Antibody variants against an Smr/MutS family protein

The target is an Smr/MutS family protein from Mesomycoplasma, possibly a single domain of it: MNNNWDRKYTIDLHGQNSDDAIIKLSNALFSFSNNENLDELEIIVGKGTGVLKIFIRDFLEKEGHFFIETEERDSFIVLKNNLKW

The starting antibody Fv, numbered sequentially along each chain, is: VH: DVQLQESGPSLVKPSQTLSLTCSVTGDPGNSDEISWIRKFPGNRLEYMGYVNYKGKTTYNPSLKSRISITRDTSKNQYYLDLNSVTTEDTATYYCANDDMPYWGQGTLVTVSA VL: DIVLTQSPATLSVTPGNSVSLSCRASQSVDYLLHWYQQKSHESPRLLIKYEFFRLSGIPSRFRGRGRGTRFRLSINSVETEDFGMYFCQQARKAPYTFGGGTKLEIK

Structure prediction before any mutation:
Amino acid sequence: MNNNWDRKYTIDLHGQNSDDAIIKLSNALFSFSNNENLDELEIIVGKGTGVLKIFIRDFLEKEGHFFIETEERDSFIVLKNNLKW
Amino acid sequence: DVQLQESGPSLVKPSQTLSLTCSVTGDPGNSDEISWIRKFPGNRLEYMGYVNYKGKTTYNPSLKSRISITRDTSKNQYYLDLNSVTTEDTATYYCANDDMPYWGQGTLVTVSA
Amino acid sequence: DIVLTQSPATLSVTPGNSVSLSCRASQSVDYLLHWYQQKSHESPRLLIKYEFFRLSGIPSRFRGRGRGTRFRLSINSVETEDFGMYFCQQARKAPYTFGGGTKLEIK
């Protein structure tokens, strides 16, 4: 199916410790990168203590992903590389 | 495929409650939020509010005292209630999925004595 | 509420020419701005998500750019099917408000 309903995937990491979160995130990023039918990955981190948010932000930055932070949804939105033209 | 369709009365009298249903067919995947938006005569769009997959609602402050958005997960239906309507509530009402590009076809509701 | 101001209100163009539509936000919305097209008697159609991200099936002549408070939608070589209303919407903070729209019409 090649419509926009099928092009976004969401994972929910709120309440996870950093070790479990990175495993889930790494798996999601790998699947996202290898699925040509996905354009967008949303990563819900929740408010918590803020430690998970900082950790995920640092991870995404070091891995070179383009992302947008959303305050209202407590999430990161990762978009496919090289779409800024 | 996922499709959205609004239904309800096309004419409502002032001071009554406007009640609309959004019926969703198909499988929307793992994210399921429905928003209500209305378009006034003169092409102005107003975001009314949403309900998310956990049932949490967020309403436009301008409507907060009059609006209610609810859902019935067993029927895959979403409901808009707008209390104490006036002629200024005459508009085309849409439901839409915030995480997806598609809107229902819209239903015109006229508020007239 | 975040106010979005679209200009011009109406834009007349001969098919084949290019245009640029403006949307200004009263406060920063980062990349969280979307563009919609609405033709007569149709529902709004999402063209561009996150200011630059063109949805599948949207012609490449539609391009968004901007960040923060100033955004533009450009349409290169306008085709007759492009005439209609264009709305921006911010998605940073509820209520997710819309701009007043720009009507694109044939010159």

All structures and outcomes here are computed predictions, and none is measured in an assay.

1. Could heavy Ser31Arg + heavy Glu33Asp + light Arg92Tyr cost the starting design some of its predicted grip? No, the modelled grip stays about as before. Heavy Arg31 reaches target Lys8, and the shorter heavy Asp33 keeps the salt bridge to target Arg73. Light Tyr92 gives up a salt bridge to target Glu71, while heavy Lys54 gains one to target Asp12. The changes may cancel, and the starting design remains the incumbent, the best so far.

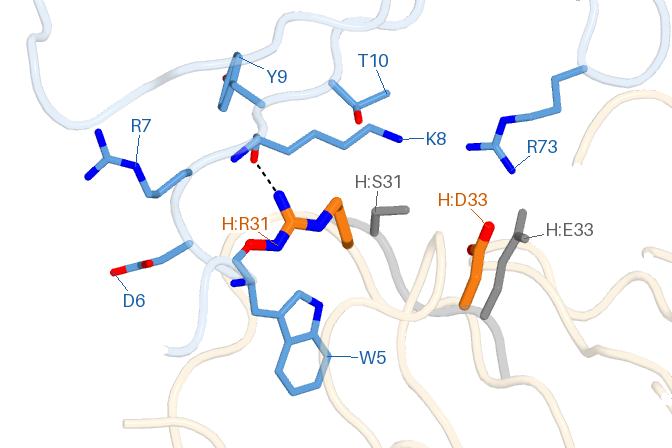
Heavy Ser31Arg and Glu33Asp are shown near target Lys8, Thr10 and Arg73, with old side chains gray, new ones orange and target residues blue. These views use one predicted model apiece and draw its polar contacts as dashes; a bond that most other predictions lack is treated as absent in the text.

2. Would heavy Asn97Thr + light Tyr50Met + light Leu55Arg be preferred over the incumbent? No, the incumbent is predicted to bind far better, and the variant cannot be placed reliably. Heavy Asn97 and light Leu55 originally rest against target Trp5 and Asn4, respectively. Light Tyr50, in CDR-L2, hydrogen-bonds to target Glu40 and covers the strand residues Ile68, Ile77 and Leu79. Methionine lacks both its ring and its hydroxyl, making that replacement a plausible cause.

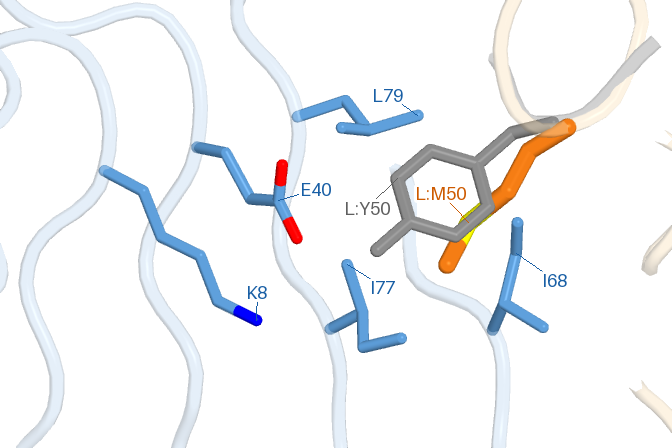
Light Tyr50Met is overlaid on the incumbent's pose, beside target Glu40, Ile68, Ile77 and Leu79.

3. Will heavy Asn30Asp + light Tyr31Phe + light Phe53Leu let the binder engage more strongly? No, far less strongly by prediction, with no dependable binding arrangement. In the incumbent, heavy Asn30 hydrogen-bonds to the target's Thr10 backbone, light Tyr31 hydrogen-bonds to target Lys84, and light Phe53 lies against target Asp39, Leu79 and Leu83. Removing an amide donor, a hydroxyl and a ring together may be too much, however conservative each replacement looks.

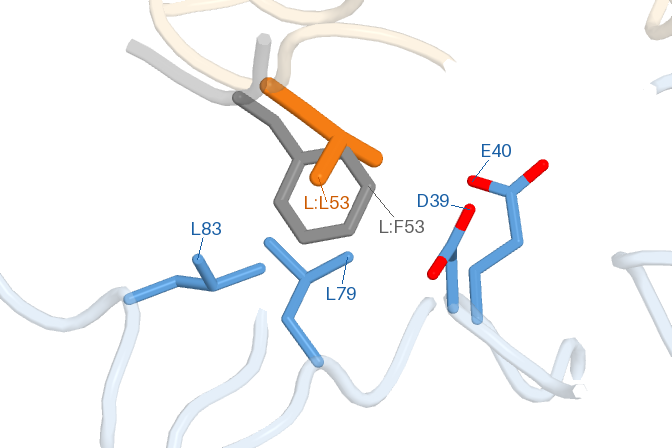
Light Phe53Leu is shown with target Asp39, Leu79 and Leu83.

4. Does light Tyr31Arg + light Phe52Asn + light Leu55Val bind less or more avidly than the incumbent? About equally avidly, the model suggests, so the incumbent stays. Light Arg31 still lies along target Phe66 and Ile68, its long carbon chain apparently standing in for the ring. Light Asn52 and Val55 lose steady contact, perhaps offset by new bonds from heavy Tyr53 and Lys54 to target Asp12.

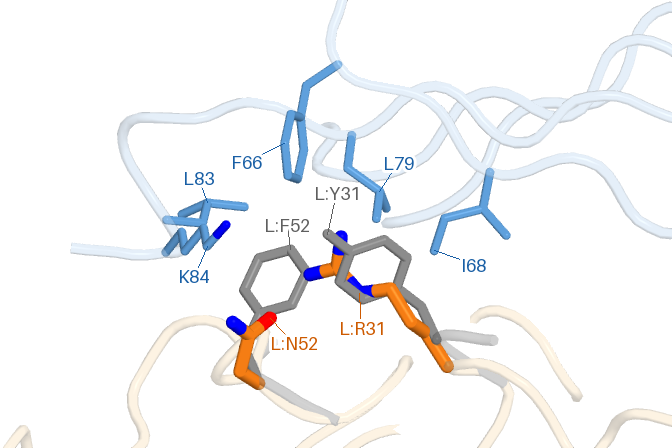
Light Phe52Asn and Tyr31Arg are shown with target Phe66, Ile68, Leu79 and Lys84.

5. Is heavy Pro101Ser + light Leu55Gln a gain, a loss or a wash? A predicted loss, with the binder's position uncertain. Both original residues lie against target Asn4. Since the previous variant tolerates losing the light Leu55 contact, the cost may come from loosening CDR-H3 by removing its proline, or from making both positions polar.

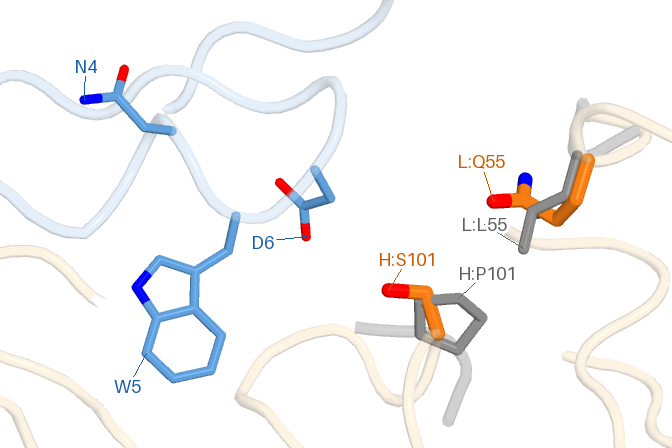
Heavy Pro101Ser and light Leu55Gln are shown near target Asn4, Trp5 and Asp6.

6. Could heavy Met100Gly + light Arg92Tyr loosen the binder's hold? No, the computed hold is much the same, and neither replacement is kept. Glycine gives up heavy Met100's contact with target Trp5, and light Tyr92 only grazes target Glu71 and Glu72. Both original contacts seem dispensable, the methionine's perhaps because other heavy residues also surround Trp5.

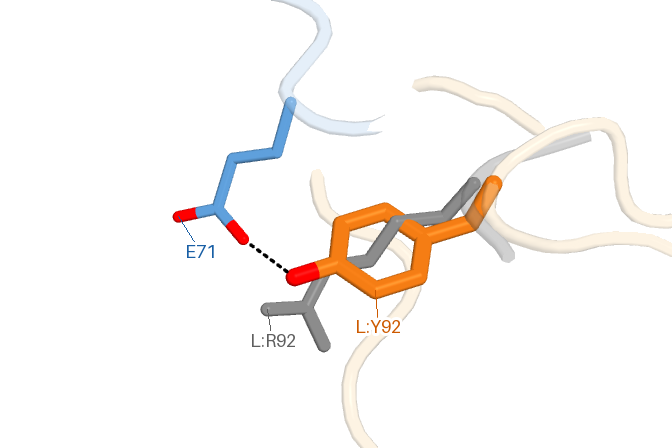
Light Arg92Tyr is shown beside target Glu71.

7. Would heavy Asn30Met + heavy Tyr102Ala + light Ser56Asp be preferred for engaging the target? No, the incumbent is expected to bind better, and the variant has no trustworthy pose. Methionine cannot supply heavy Asn30's side-chain hydrogen bonding, and alanine removes the ring that heavy Tyr102 lays against target Trp5. Light Asp56 could in principle attract target Arg7, which the serine touches, but any such benefit is not enough.

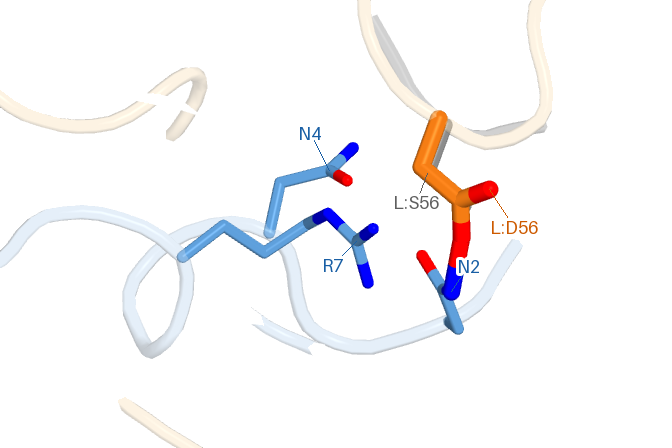
Light Ser56Asp is shown near target Asn2, Asn4 and Arg7.

8. Will heavy Asn52Asp + heavy Asp98Arg + light Arg92Tyr strengthen engagement? No, it is modelled as about equally strong, leaving the incumbent in place. Heavy position 52 stays clear of the target. In CDR-H3, heavy Arg98 forms a salt bridge to target Glu42 that the aspartate could not, but also approaches the positive target Lys8 and Arg73. Attraction and repulsion may balance, while light Tyr92 again only brushes the target.

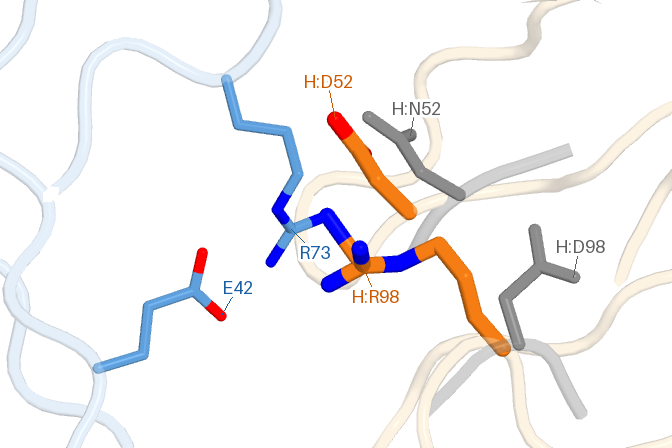
Heavy Asp98Arg and Asn52Asp are shown with target Glu42 and Arg73.

9. Does heavy Asp98Arg + light Arg92Tyr + light Tyr96Arg bind less or more avidly? More avidly, by prediction, and it becomes the incumbent. The pose shifts. Light Arg96, in CDR-L3, forms a salt bridge to target Glu72, which the tyrosine only skims, and heavy Arg98 now pairs with both target Glu42 and Glu72. Light Tyr92 settles against target Thr70 and Glu71, bonding backbone to backbone with Glu71 and Glu72. Comparison with variant 8 suggests that light Arg96 helps its companions engage this acidic loop, although it is never tried alone.

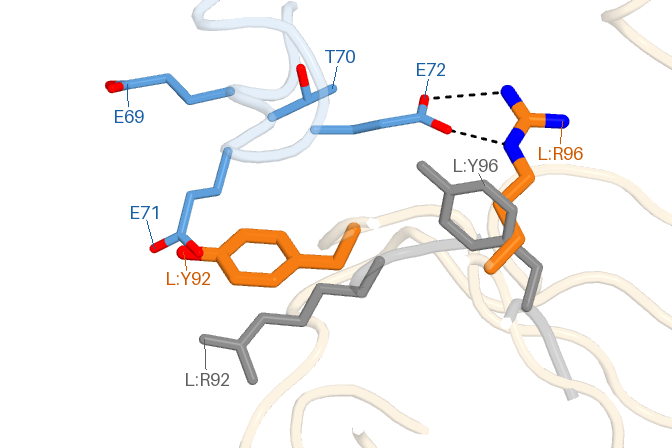
Light Arg92Tyr and Tyr96Arg are shown with target Thr70, Glu71 and Glu72.

10. Is light Asp30His + light Tyr31Asn + light Leu32Met a gain, a loss or a wash? A large predicted loss, with no credible placement on the target. In the incumbent's CDR-L1, Asp30 is peripheral, Tyr31 covers target Phe66 and Ile68, and Leu32 meets target Ile68 and Thr70. Short, polar asparagine probably covers this oily surface less well than tyrosine or arginine, though the other replacements may share the blame.

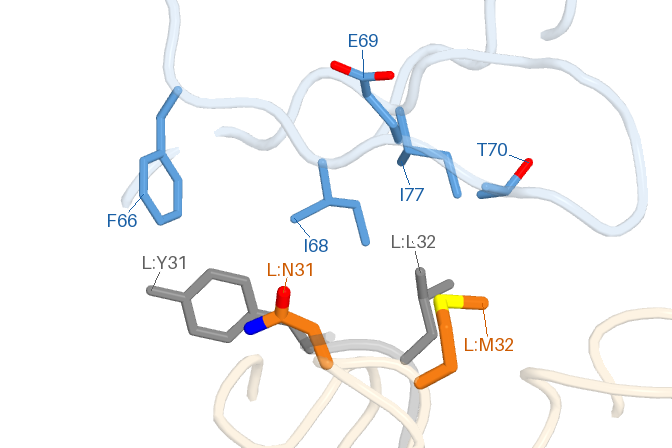
Light Leu32Met and Tyr31Asn are shown with target Phe66, Ile68 and Thr70.

11. Could heavy Asn30Val + light Arg96Val cost the binder some grip? Yes, the predicted grip loosens greatly. Light Val96 still touches target Glu72 but cannot form a salt bridge. Heavy Val30 loses the backbone hydrogen bond that Asn30 now makes to target Asn4, and heavy Ser31 and Asn97 lose their bonds to target Asp6. The result fits a need for charge at light 96 without isolating it.

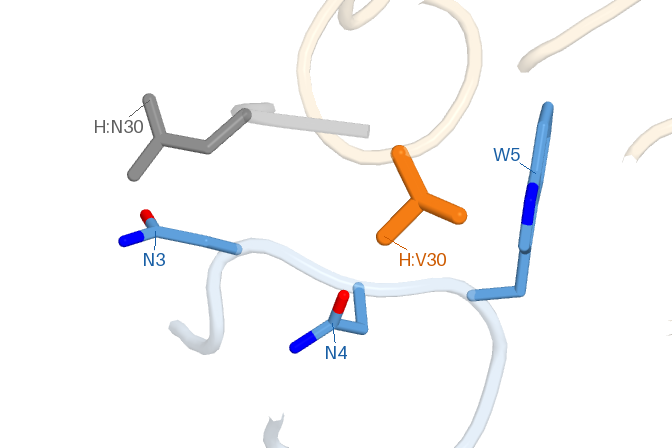
Heavy Asn30Val is shown near target Asn3, Asn4 and Trp5, with the incumbent overlaid on the variant's pose.

12. Would heavy Ser31Glu + heavy Arg98Gly + heavy Tyr102Ala be preferred over the incumbent? No, the incumbent is computed to bind better. In a shifted pose, heavy Glu31 sits near the like-charged target Asp12, whereas the serine bonds to target Trp5 and Asp6. Heavy Gly98 forfeits the salt bridges to target Glu42 and Glu72, and heavy Ala102 no longer holds target Trp5. Any of these could contribute.

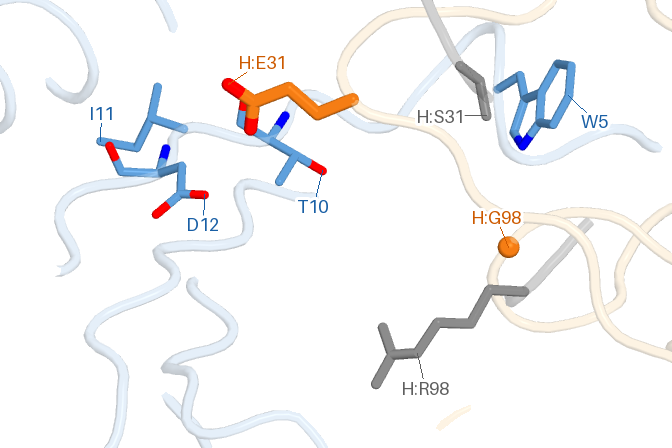
Heavy Ser31Glu and Arg98Gly are shown with target Trp5, Thr10 and Asp12, the incumbent overlaid on the variant's pose.

13. Will heavy Ser31Val + light Tyr31Gly + light Tyr50Gln let the binder engage more strongly? No, far less strongly in the prediction, which yields no reliable pose. Valine lacks heavy Ser31's hydroxyl for bonding to target Asp6. The light replacements strip away the rings covering target Phe66, Ile68, Ile77 and Leu79, probably leaving that hydrophobic patch without a good partner.

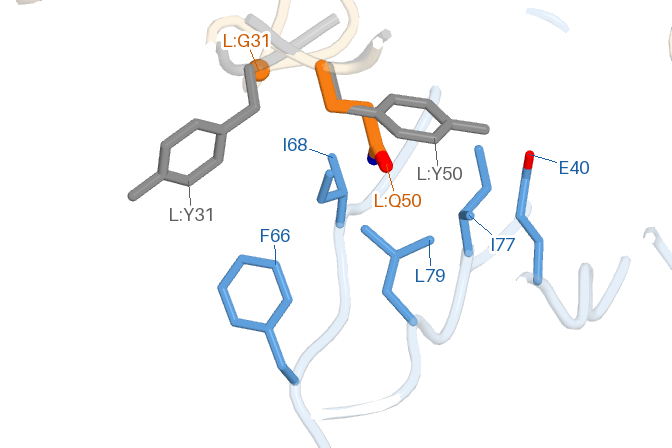
Light Tyr50Gln and Tyr31Gly are overlaid on the incumbent's pose, beside target Glu40, Phe66, Ile68, Ile77 and Leu79.

14. Does heavy Ser31Arg + heavy Tyr53Phe + light Phe53Met bind less or more avidly? More avidly, according to the model, and all three replacements are carried forward. Heavy Arg31 leaves target Trp5 and Asp6 to lie against Tyr9 and hydrogen-bond to the Thr10 backbone. Heavy Phe53 also rests on target Thr10, where the tyrosine only grazes Asp12. Light Met53 keeps contact with target Leu83 and trades Asp39 for Glu40. A closer fit along the Tyr9 strand may explain the gain, although heavy Ser31Arg brings no net benefit in variant 1.

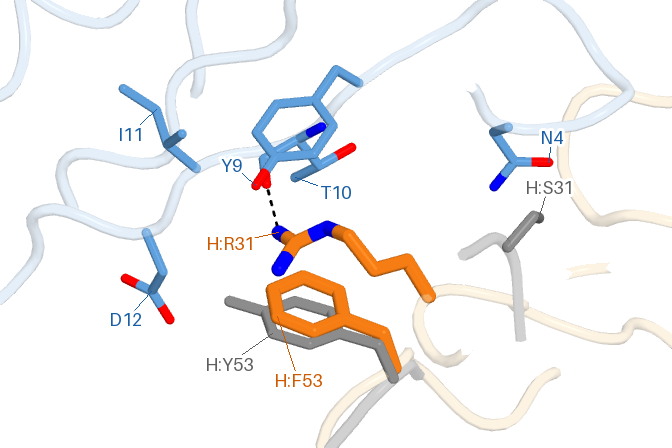
Heavy Ser31Arg and Tyr53Phe are shown near target Tyr9, Thr10 and Asp12, with the earlier binder overlaid on the variant's pose.

15. Is heavy Glu33Asp + light Phe52Asn a gain, a loss or a wash? A loss, as modelled. Heavy Asp33 retains the salt bridge to target Arg73, but heavy Arg31 and Phe53 lose their new contacts. Light Asn52 touches target Trp85 in place of the phenylalanine's spread across Phe66, Leu79, Leu83 and Lys84. Each replacement is tolerated in an earlier variant, so the cost seems to depend on their combination or on the altered interface.

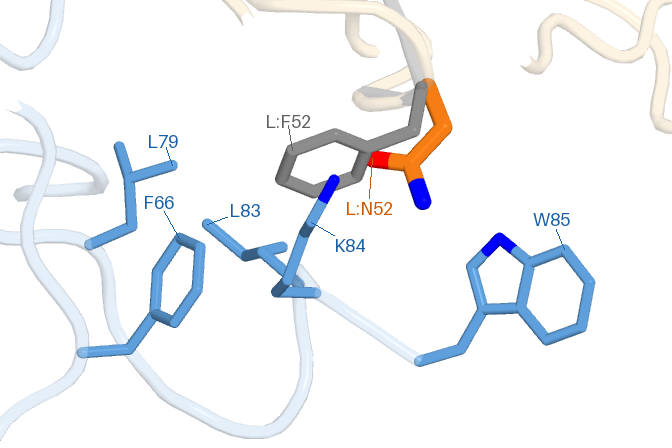
Light Phe52Asn is shown with target Phe66, Leu79, Leu83, Lys84 and Trp85.

16. Could heavy Asp32Asn + heavy Asn52Asp cost the binder some grip? No, the predicted grip tightens, and this variant becomes the incumbent. Heavy Asn32 touches and hydrogen-bonds to target Trp5 just as the aspartate does, and heavy position 52 remains at the fringe of target Arg73. The contacts do not explain the gain, though moving a negative charge toward that arginine might help.

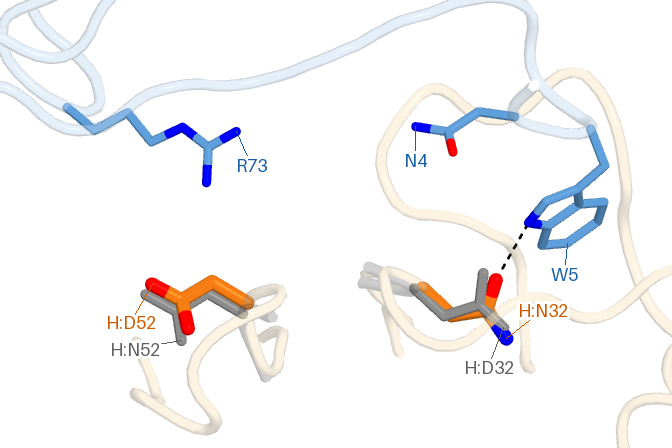
Heavy Asp32Asn and Asn52Asp are shown with target Asn4, Trp5 and Arg73.

The best design overall is variant 16, which has a confidently modelled interface and is predicted to bind far better than the start. It carries heavy Ser31Arg + Asp32Asn + Asn52Asp + Tyr53Phe + Asp98Arg and light Phe53Met + Arg92Tyr + Tyr96Arg.

Its sequence is: VH: DVQLQESGPSLVKPSQTLSLTCSVTGDPGNRNEISWIRKFPGNRLEYMGYVDFKGKTTYNPSLKSRISITRDTSKNQYYLDLNSVTTEDTATYYCANRDMPYWGQGTLVTVSA VL: DIVLTQSPATLSVTPGNSVSLSCRASQSVDYLLHWYQQKSHESPRLLIKYEFMRLSGIPSRFRGRGRGTRFRLSINSVETEDFGMYFCQQAYKAPRTFGGGTKLEIK

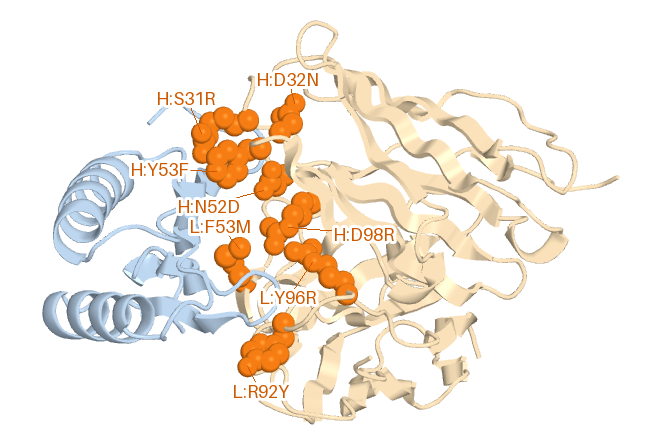
The whole final complex is shown with the target pale blue, the binder pale orange and side chains that differ from the start as orange spheres.

What does this target want from a binder? Since replacements always come in groups, the answer for any one position is an inference. The predictions favor positive charge at light 96 and heavy 98, facing target Glu72 and Glu42, with light Tyr92 alongside the same acidic loop. The target's Lys8 and Arg73 are met by acids at heavy 99 and 33, and its Glu40 and Asp12 by light Lys49 and heavy Lys54.

For the target's hydrophobic patch of Phe66, Ile68, Ile77 and Leu79, the predictions favor large side chains: tyrosine at light 50, which also bonds to Glu40, tyrosine or arginine at light 31, and, in the later designs, phenylalanine at light 52. Target Trp5 is best surrounded by heavy Tyr102, Asn32 and Asn97, while heavy Arg31 and Phe53 suit target Tyr9 and Thr10.

The predictions argue against replacing light Tyr50 or heavy Asn30, trimming heavy Tyr102 to alanine, putting a small residue at light 31, placing an acid at heavy 31, or removing the arginines that face target Glu72.